The target was a MarR family DNA-binding transcriptional regulator from Corynebacterium spheniscorum.

Target sequence: MWCIVSENKDLPIVSSELRSVLRQGSYVMRLLDHGDSLLTTRNLATLNTLANRPLSVSWIARINGFTQAAASQLVNRLEADGLVMRRTDPQDRRGVLVEVTPKGHESRLIEAQRRNSALKEYLQDLNDEELHKLREALPLLNRVFSACIAEWTPPEMVPPAAPDNY

Starting nanobody, numbered sequentially along the chain: QVQLQESGGGLVQAGGSLRLSCAASGSIFNMFILGWYRQAPGKQRELVAVINRRSTKYADSVKGRFTISRDNAKNTVYLQMDSLRPEDTAVYYCNAFLVTDNFEDYWGQGTQVTVSS

Co-folded model of the target and the binder:
Amino acid sequence: MWCIVSENKDLPIVSSELRSVLRQGSYVMRLLDHGDSLLTTRNLATLNTLANRPLSVSWIARINGFTQAAASQLVNRLEADGLVMRRTDPQDRRGVLVEVTPKGHESRLIEAQRRNSALKEYLQDLNDEELHKLREALPLLNRVFSACIAEWTPPEMVPPAAPDNY
Amino acid sequence: QVQLQESGGGLVQAGGSLRLSCAASGSIFNMFILGWYRQAPGKQRELVAVINRRSTKYADSVKGRFTISRDNAKNTVYLQMDSLRPEDTAVYYCNAFLVTDNFEDYWGQGTQVTVSS
Repeated sequence: MWCIVSENKDLPIVSSELRSVLRQGSYVMRLLDHGDSLLTTRNLATLNTLANRPLSVSWIARINGFTQAAASQLVNRLEADGLVMRRTDPQDRRGVLVEVTPKGHESRLIEAQRRNSALKEYLQDLNDEELHKLREALPLLNRVFSACIAEWTPPEMVPPAAPDNY
Repeated sequence: QVQLQESGGGLVQAGGSLRLSCAASGSIFNMFILGWYRQAPGKQRELVAVINRRSTKYADSVKGRFTISRDNAKNTVYLQMDSLRPEDTAVYYCNAFLVTDNFEDYWGQGTQVTVSS
């Protein structure tokens, strides 16, 4: 007879269920791209990446796991919609940085609110005790995810520091 | 929220050594990618070294002379600076980088390092 020694019996169950929940969450976000959304999940993620600092197309591609071509095309579409703008890198006159416009900031916050409201509709089916338990669990998940991201993100993928006054 | 406090700066002769420390409070240390940046007068803040849990990256100008390390039990990151040169003179900043929906930086107040000839 063999048994699991030195391991919490809940760990395999929680790991499996968490992976399943994450897959469902990704699907939900894609479904929201087809609703009344003005920004796709990729567009929203890109605007959020730029919220605190301007970045080159290369960094946008690197951070988001896009090819250079895909990132350039996405930036072109965002620029055409007035959500970002390109400008010369003040530290490298041959370099180009992408910056979120005031319209872009407004659009990302409106889309975030719309998605939060869509989720809220279904969260309202939870009773107070269930919602409280979920609220208590979220910081634990943030801790687990942040530790994983910190371990697996190569140091060369950390973007340049945000400039003052951005 | 995390608060970062640098220490260990000062005046040192060229060829000397200093060890900078940065203590973090308010959060679990392993959630962050940690780094040191520096800013000389009239220049932009530049990366010196970055460490995650398994690997490091250094600016070319400091490779072989500076070593970044971390002590997770003490929530502290270190920068050992050897073979210091006058061009290393700058304010050195500790940085903690958190990946969320958008990237967040936390910065210390900085510590002055001055390398004399």

All structures and changes in binding were predicted by computation, and none was checked by measurement.

## Step 1: Binder Met31 and Ile33

In CDR1, methionine 31 to glutamate was paired with isoleucine 33 to leucine. Met31 had rested on the target's helical Arg143 and Ser146, and Ile33 on its Ala150, Thr153 and Val158. The pair merited a look because it impaired predicted binding, and the starting design remained the current lead. The variant could not be placed reliably, leaving the cause unknown.

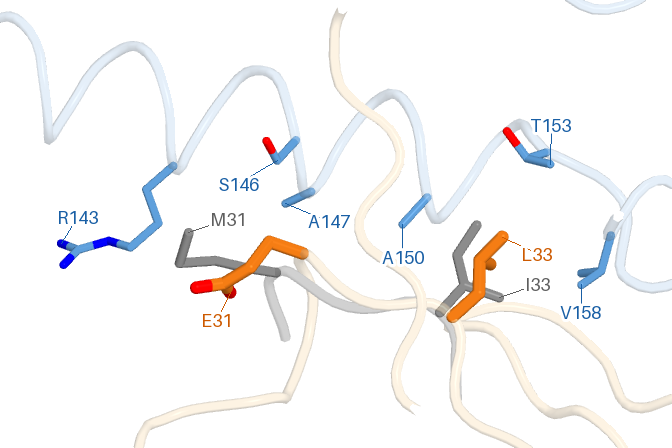
Methionine 31 to glutamate and isoleucine 33 to leucine near target Arg143 and Ala150, with old side chains gray, new ones orange and target residues blue. Here and below, any dashes link polar atoms that lie close in one sampled model; only those that persist from model to model count as bonds in the text.

## Step 2: Binder Ile28 and Asn52

Isoleucine 28 to valine in CDR1 accompanied asparagine 52 to alanine in CDR2. Ile28 had grazed target Arg143, while Asn52 had hydrogen-bonded to the target backbone at Glu151 and Thr153 and touched Pro155. Against the current lead, the pair lost on predicted binding. No dependable complex emerged, though alanine's inability to make side-chain hydrogen bonds may have mattered.

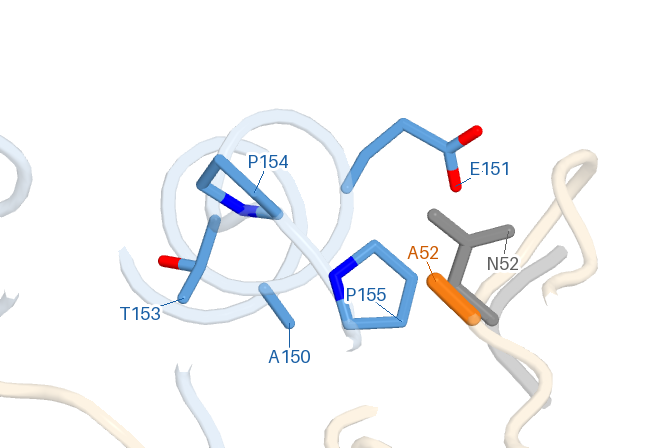
Asparagine 52 to alanine beside target Glu151, Thr153 and Pro155.

## Step 3: Binder Asn52 and Asp105

Asparagine 52 to tyrosine replaced the same backbone-binding amide, and aspartate 105 to tryptophan replaced CDR3's salt-bridge partner for target Arg53. The resulting complex was predicted to be looser than the current lead's. Its geometry was uncertain, but bulky aromatic rings were plausibly poor substitutes for compact polar groups.

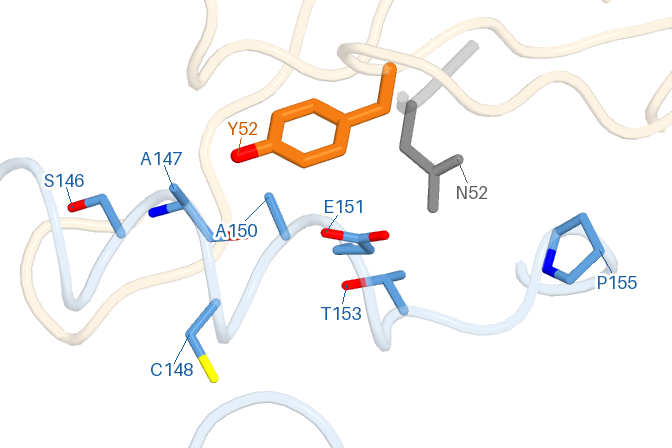
Asparagine 52 to tyrosine near target Ala150, Glu151 and Thr153.

## Step 4: Binder Asn102 and Phe103

CDR3 received asparagine 102 to threonine and phenylalanine 103 to leucine. Asn102 had skimmed target Asn48, Ala51 and Asn52. Phe103 had lain against target Thr49 and Ile63, its backbone hydrogen-bonded to target Asn52. With these mutations in place, the binder was predicted to far outperform the current lead, and both were carried forward.

Thr102 settled against target Asn48 and Ala51. Leu103 gave up Ile63, kept the other contacts and added a backbone hydrogen bond to target Arg53. A compact branched residue beside a smaller hydrophobic one may have seated CDR3 better on this helix and loop, although neither mutation was tested alone.

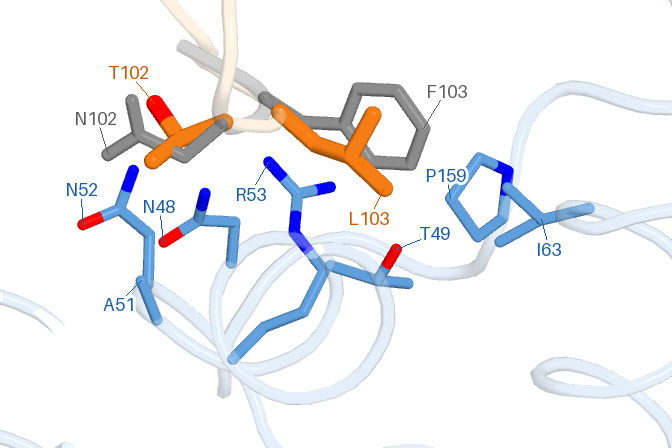
Asparagine 102 to threonine and phenylalanine 103 to leucine near target Asn48, Thr49, Ala51 and Arg53.

## Step 5: Binder Leu98 and Asp105

Leucine 98 to tyrosine joined aspartate 105 to glutamate in CDR3. Leu98 had brushed target Ser146, and Asp105 had paired with target Arg53. This step deserved attention because it greatly weakened predicted binding. Tyr98 still only brushed Ser146 and Glu105 kept the salt bridge, but binder Leu103 lost its backbone bond to Arg53. The longer acid may have disturbed the local geometry, outweighing new framework contacts.

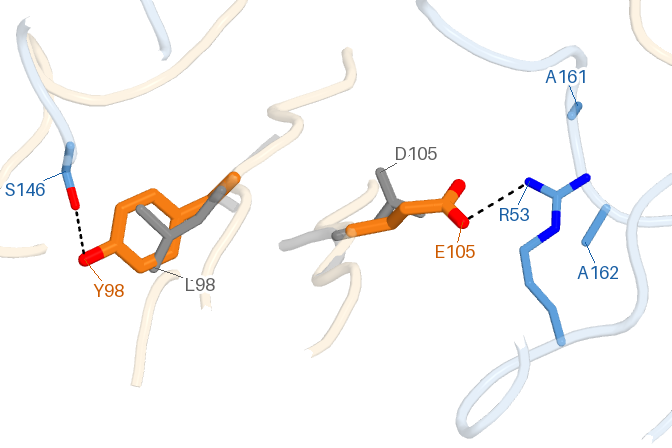
Leucine 98 to tyrosine and aspartate 105 to glutamate with target Ser146 and Arg53.

## Step 6: Binder Asn52 and Ser55

Asparagine 52 to valine and serine 55 to aspartate altered CDR2. Both old residues had touched target Pro155, with Asn52 also bonding to the target backbone. Against the current lead, the pair was predicted to lose on binding. Val52 lay against target Ala150, Thr153 and Pro155, and Asp55 still met Pro155, but binder Arg54 lost its packing against target Glu151 and Trp152. Nonpolar contact apparently did not replace the amide's hydrogen bonds.

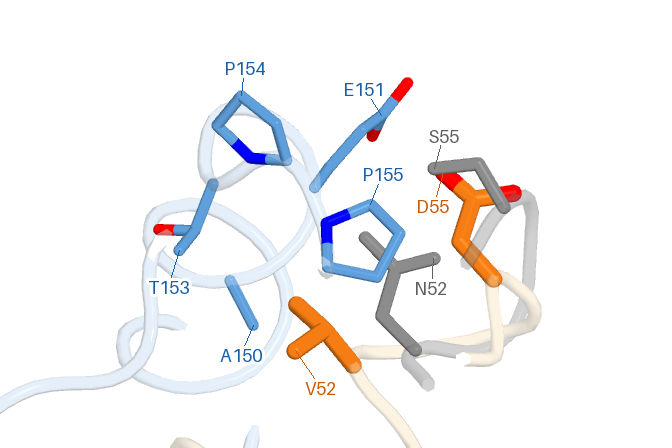
Asparagine 52 to valine and serine 55 to aspartate near target Ala150, Thr153 and Pro155.

## Step 7: Binder Ile33 and Glu104

Isoleucine 33 to valine shortened the side chain on target Ala150, Thr153 and Val158, while glutamate 104 to proline changed a CDR3 residue that scarcely reached target Asn52 and Arg53. The modelled complex was likely looser than with the current lead. Val33 kept its partners, but Pro104 made no lasting contact, and binder Val99 and Thr102 left target Ile149 and Asn48, respectively. Proline's rigid backbone may have distorted CDR3.

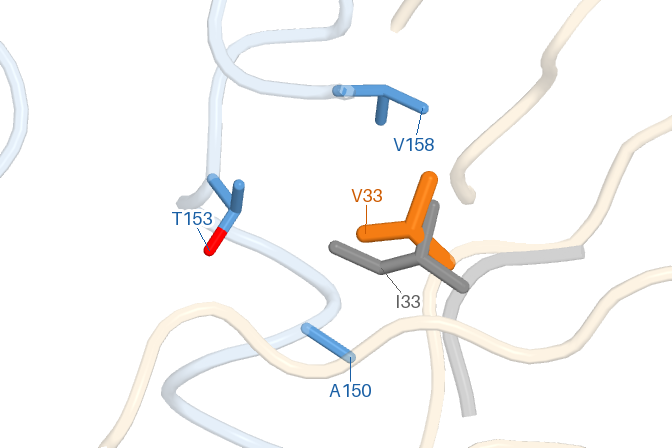
Isoleucine 33 to valine against target Ala150, Thr153 and Val158.

## Step 8: Binder Thr102 and Asp105

Threonine 102 to leucine came with aspartate 105 to serine. Thr102 had sat on target Asn48 and Ala51, and Asp105 had bridged to target Arg53. So mutated, the binder was expected to fall far short of the current lead. Leu102 retained only Asn48, Ser105 hardly reached Arg53, and binder Leu103 lost its backbone bond to that arginine. Removing the charge pair probably contributed.

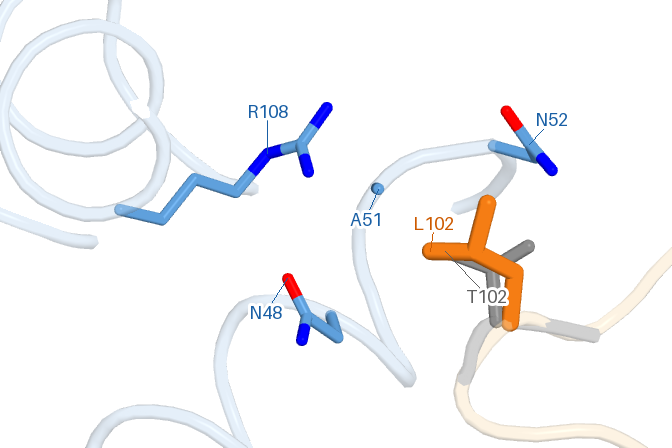
Threonine 102 to leucine near target Asn48 and Ala51.

## Step 9: Binder Leu103 and Glu104

Leucine 103 to arginine was combined with glutamate 104 to alanine. Leu103 had touched target Thr49 and bonded through its backbone to target Asn52 and Arg53, which Glu104 only grazed. The pair was notable for sharply reducing predicted binding. No trustworthy placement was found, so repulsion between target Arg53 and a more positive CDR3 remained a conjecture.

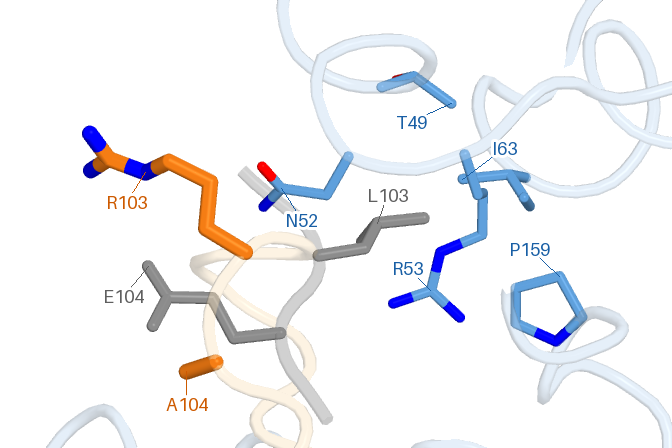
Leucine 103 to arginine and glutamate 104 to alanine, overlaid on the earlier design's pose, near target Thr49, Asn52 and Arg53.

## Step 10: Binder Arg53 and Ser55

In CDR2, arginine 53 to serine and serine 55 to glycine trimmed residues that had leaned on target Glu151 and Pro155, respectively. Set against the current lead, the variant lost on computed binding. Both contacts became marginal, and framework Gln39 lost its hydrogen bond to target Asp164. Removing a long, positive side chain beside the acidic Glu151 was a plausible cost.

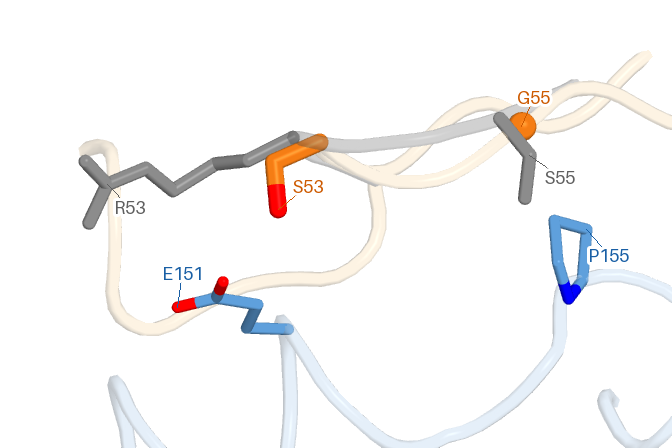
Arginine 53 to serine and serine 55 to glycine beside target Glu151 and Pro155.

## Step 11: Binder Ile33 and Thr102

Isoleucine 33 to serine accompanied threonine 102 to arginine. Ile33 had covered target Ala150, Thr153 and Val158, and Thr102 had met target Asn48 and Ala51. The complex was expected to be much looser than the current lead's. The binder shifted: Ser33 had no stable partner, Arg102 moved to target Thr49, and framework contacts with target Gln91, Ala161 and Asp164 were lost. Either reduced hydrophobic packing or arginine's bulk could have been responsible.

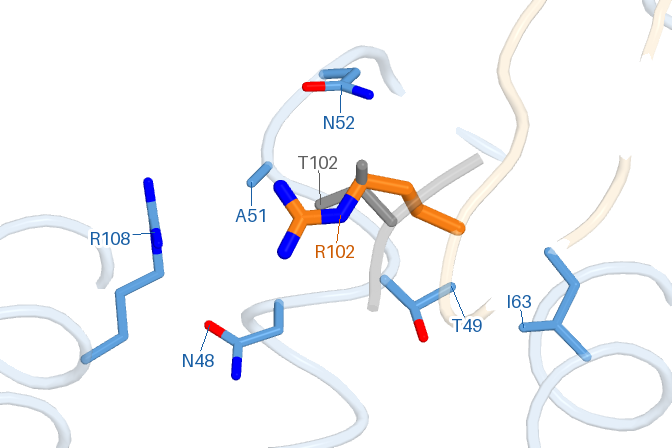
Threonine 102 to arginine near target Asn48, Thr49 and Ala51.

## Step 12: Binder Ser55 and Phe97

Serine 55 to glycine was paired with phenylalanine 97 to leucine in CDR3. Ser55 had touched target Pro155, and Phe97 the target loop at Val158 and Pro159. With both in place, the binder was predicted to outperform the current lead, and it took over that role.

Gly55 only grazed Pro155, and Leu97 kept just Pro159. Framework Tyr37 gained a hydrogen bond to the backbone of target Ala161, while binder Asn52 traded its bond to the target backbone at Glu151 for one at Ala150. The smaller residues may have let their neighbors settle more favorably, though their separate effects were unresolved.

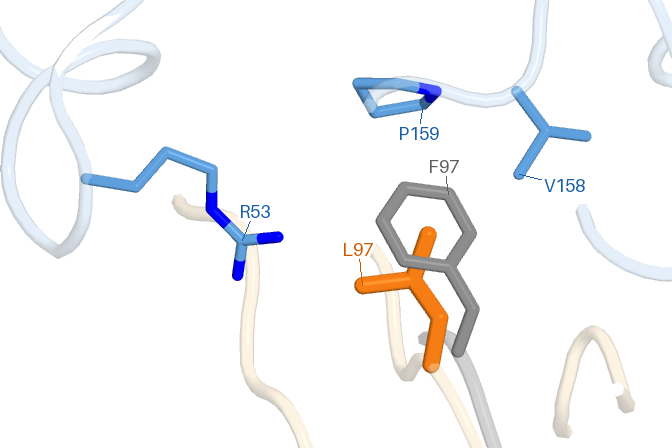
Phenylalanine 97 to leucine beside target Val158 and Pro159.

## Step 13: Binder Leu98 and Asp105

Leucine 98 to histidine joined aspartate 105 to glycine. Leu98 had skimmed target Ser146, while Asp105 had held target Arg53, touched Ala161 and bonded to the Ala162 backbone. The pair was instructive because it severely impaired predicted binding. His98 hydrogen-bonded to Ser146, but Gly105 held nothing steadily and binder Tyr37 lost its bond to Ala161. The new bond probably could not repay the loss of the aspartate's network.

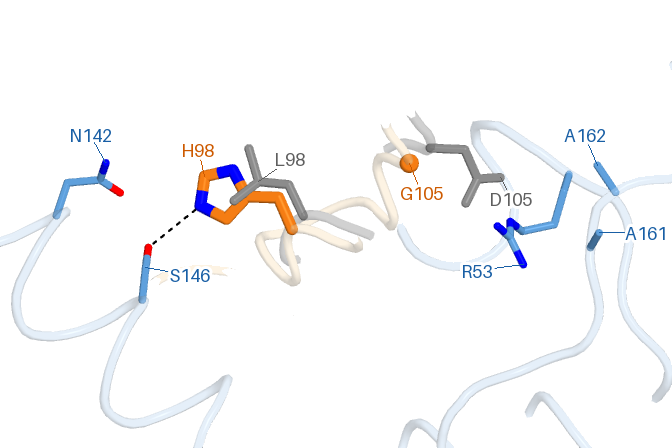
Leucine 98 to histidine and aspartate 105 to glycine with target Ser146, Arg53, Ala161 and Ala162.

## Step 14: Binder Ile33 and Arg54

Isoleucine 33 to lysine came with arginine 54 to tyrosine in CDR2. Ile33 had rested on target Ala150, Thr153 and Val158. Arg54 had touched target Trp152 and Pro154, bonding to the Trp152 backbone. Against the current lead, the pair lost heavily on predicted binding.

Lys33 kept the same partners, and Tyr54 spread along target Glu151 through Pro155, although binder Tyr37 lost its bond to target Ala161. The contacts explained little of so large a drop. Placing a charge on a largely nonpolar patch was one possible cause.

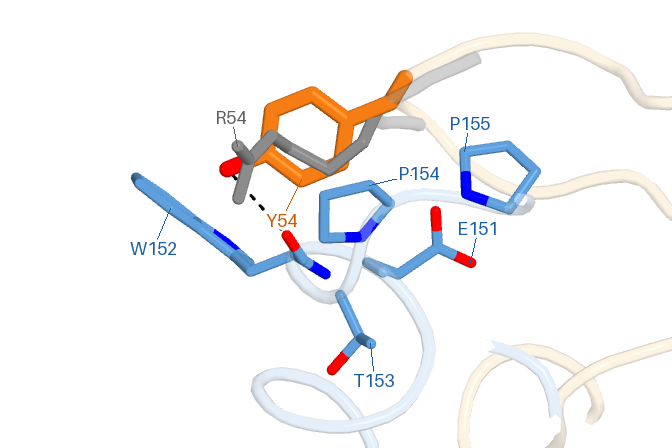
Arginine 54 to tyrosine along target Glu151 through Pro155.

## Step 15: Binder Asn52 and Val99

Asparagine 52 to aspartate was combined with valine 99 to proline in CDR3. Asn52 had bonded to the target backbone at Ala150 and Thr153, and Val99 had touched target Ile149. The complex was predicted to be far looser than with the current lead. Pro99 met Ile149 and Ala150, while Asp52 lost the hydrogen bonds and lay against target Pro155. Aspartate cannot donate hydrogen bonds to backbone carbonyls as asparagine does, which may have been the problem.

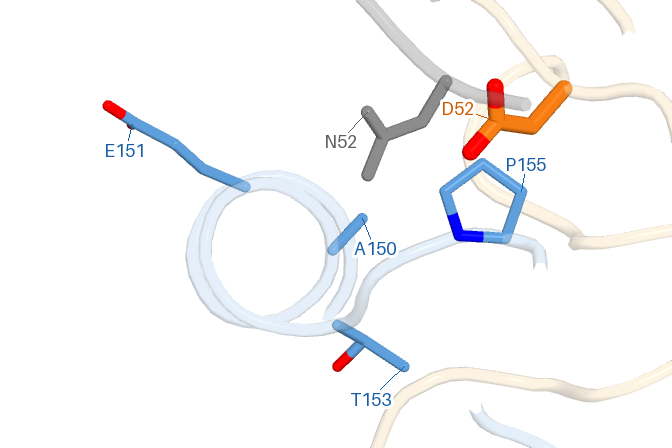
Asparagine 52 to aspartate near target Ala150, Thr153 and Pro155.

## Step 16: Binder Asn52 and Asp101

Asparagine 52 to aspartate returned alongside aspartate 101 to lysine in CDR3. Asn52 had held the target backbone around Glu151, whereas Asp101 had only brushed target Asn48 and Thr49. Carrying both, the binder was predicted to underperform the current lead by a wide margin. No reliable pose resulted, but an acid beside target Glu151 was a suspect shared with the previous step.

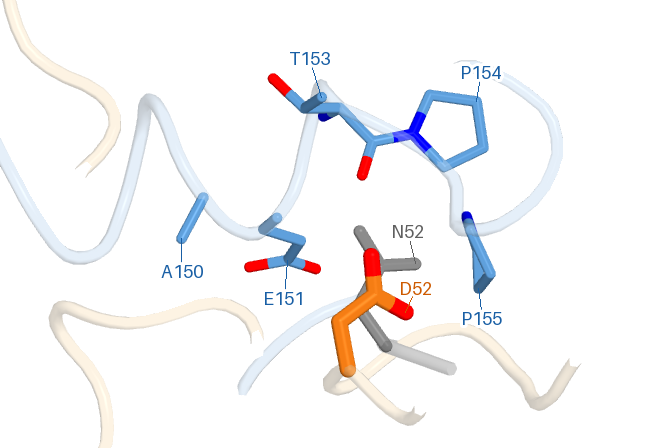
Asparagine 52 to aspartate with target Ala150, Glu151 and Thr153.

## Step 17: Binder Ile33 and Gly55

Isoleucine 33 to valine accompanied glycine 55 to alanine. Ile33 had spanned target Ala150, Thr153 and Val158, and Gly55 had just reached target Pro155. These small mutations were worth a look because they greatly reduced predicted binding. Val33 lost Thr153, Ala55 pressed on Pro155, binder Tyr37 lost its bond to target Ala161, and contacts around target Glu151 rearranged. Valine, also present in step 7, may have underfilled this patch, though it was never tested alone.

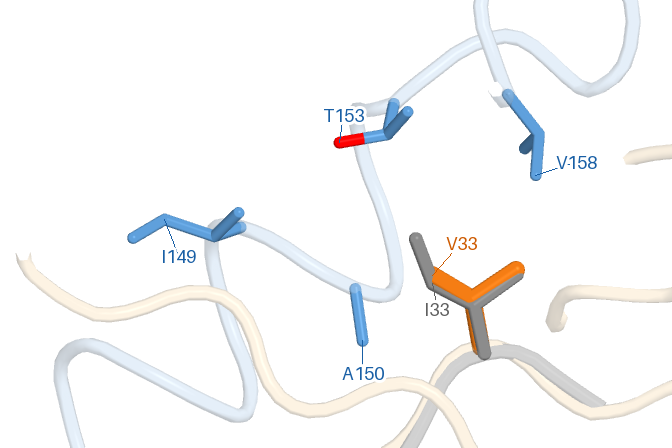
Isoleucine 33 to valine near target Ala150, Thr153 and Val158.

## The final design and the target's preferences

The best design came from step 12 and carried serine 55 to glycine, phenylalanine 97 to leucine, asparagine 102 to threonine and phenylalanine 103 to leucine. It was predicted to bind far better than the starting nanobody, with moderate confidence in the modelled interface.

Final sequence: QVQLQESGGGLVQAGGSLRLSCAASGSIFNMFILGWYRQAPGKQRELVAVINRRGTKYADSVKGRFTISRDNAKNTVYLQMDSLRPEDTAVYYCNALLVTDTLEDYWGQGTQVTVSS

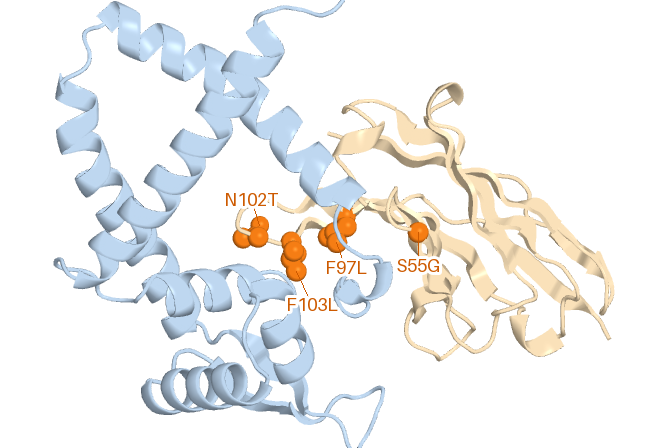
The final complex, with the target pale blue, the binder pale orange and side chains that differ from the start as orange spheres.

The predictions favored compact polar side chains at two binder positions. Asn52 supplied an amide to the target backbone at Ala150 and Thr153, and Asp105 supplied a short acid to target Arg53. They also favored hydrophobic Ile33 on target Ala150, Thr153 and Val158, and binder Arg53 and Arg54 beside target Glu151 and Trp152.

Modest size was preferred nearby: binder Thr102 with Leu103 along target Asn48 through Arg53, and binder Gly55 with Leu97 along the target's proline-rich tail. Framework Tyr37, Gln39 and Trp107 helped hold that tail at Ala161 and Asp164.

The predictions argued against replacing binder Asn52 or Asp105, even conservatively, against shrinking or charging position 33, and against adding proline, lysine or arginine to CDR3. Because every step changed two residues, these preferences were inferred from pairs.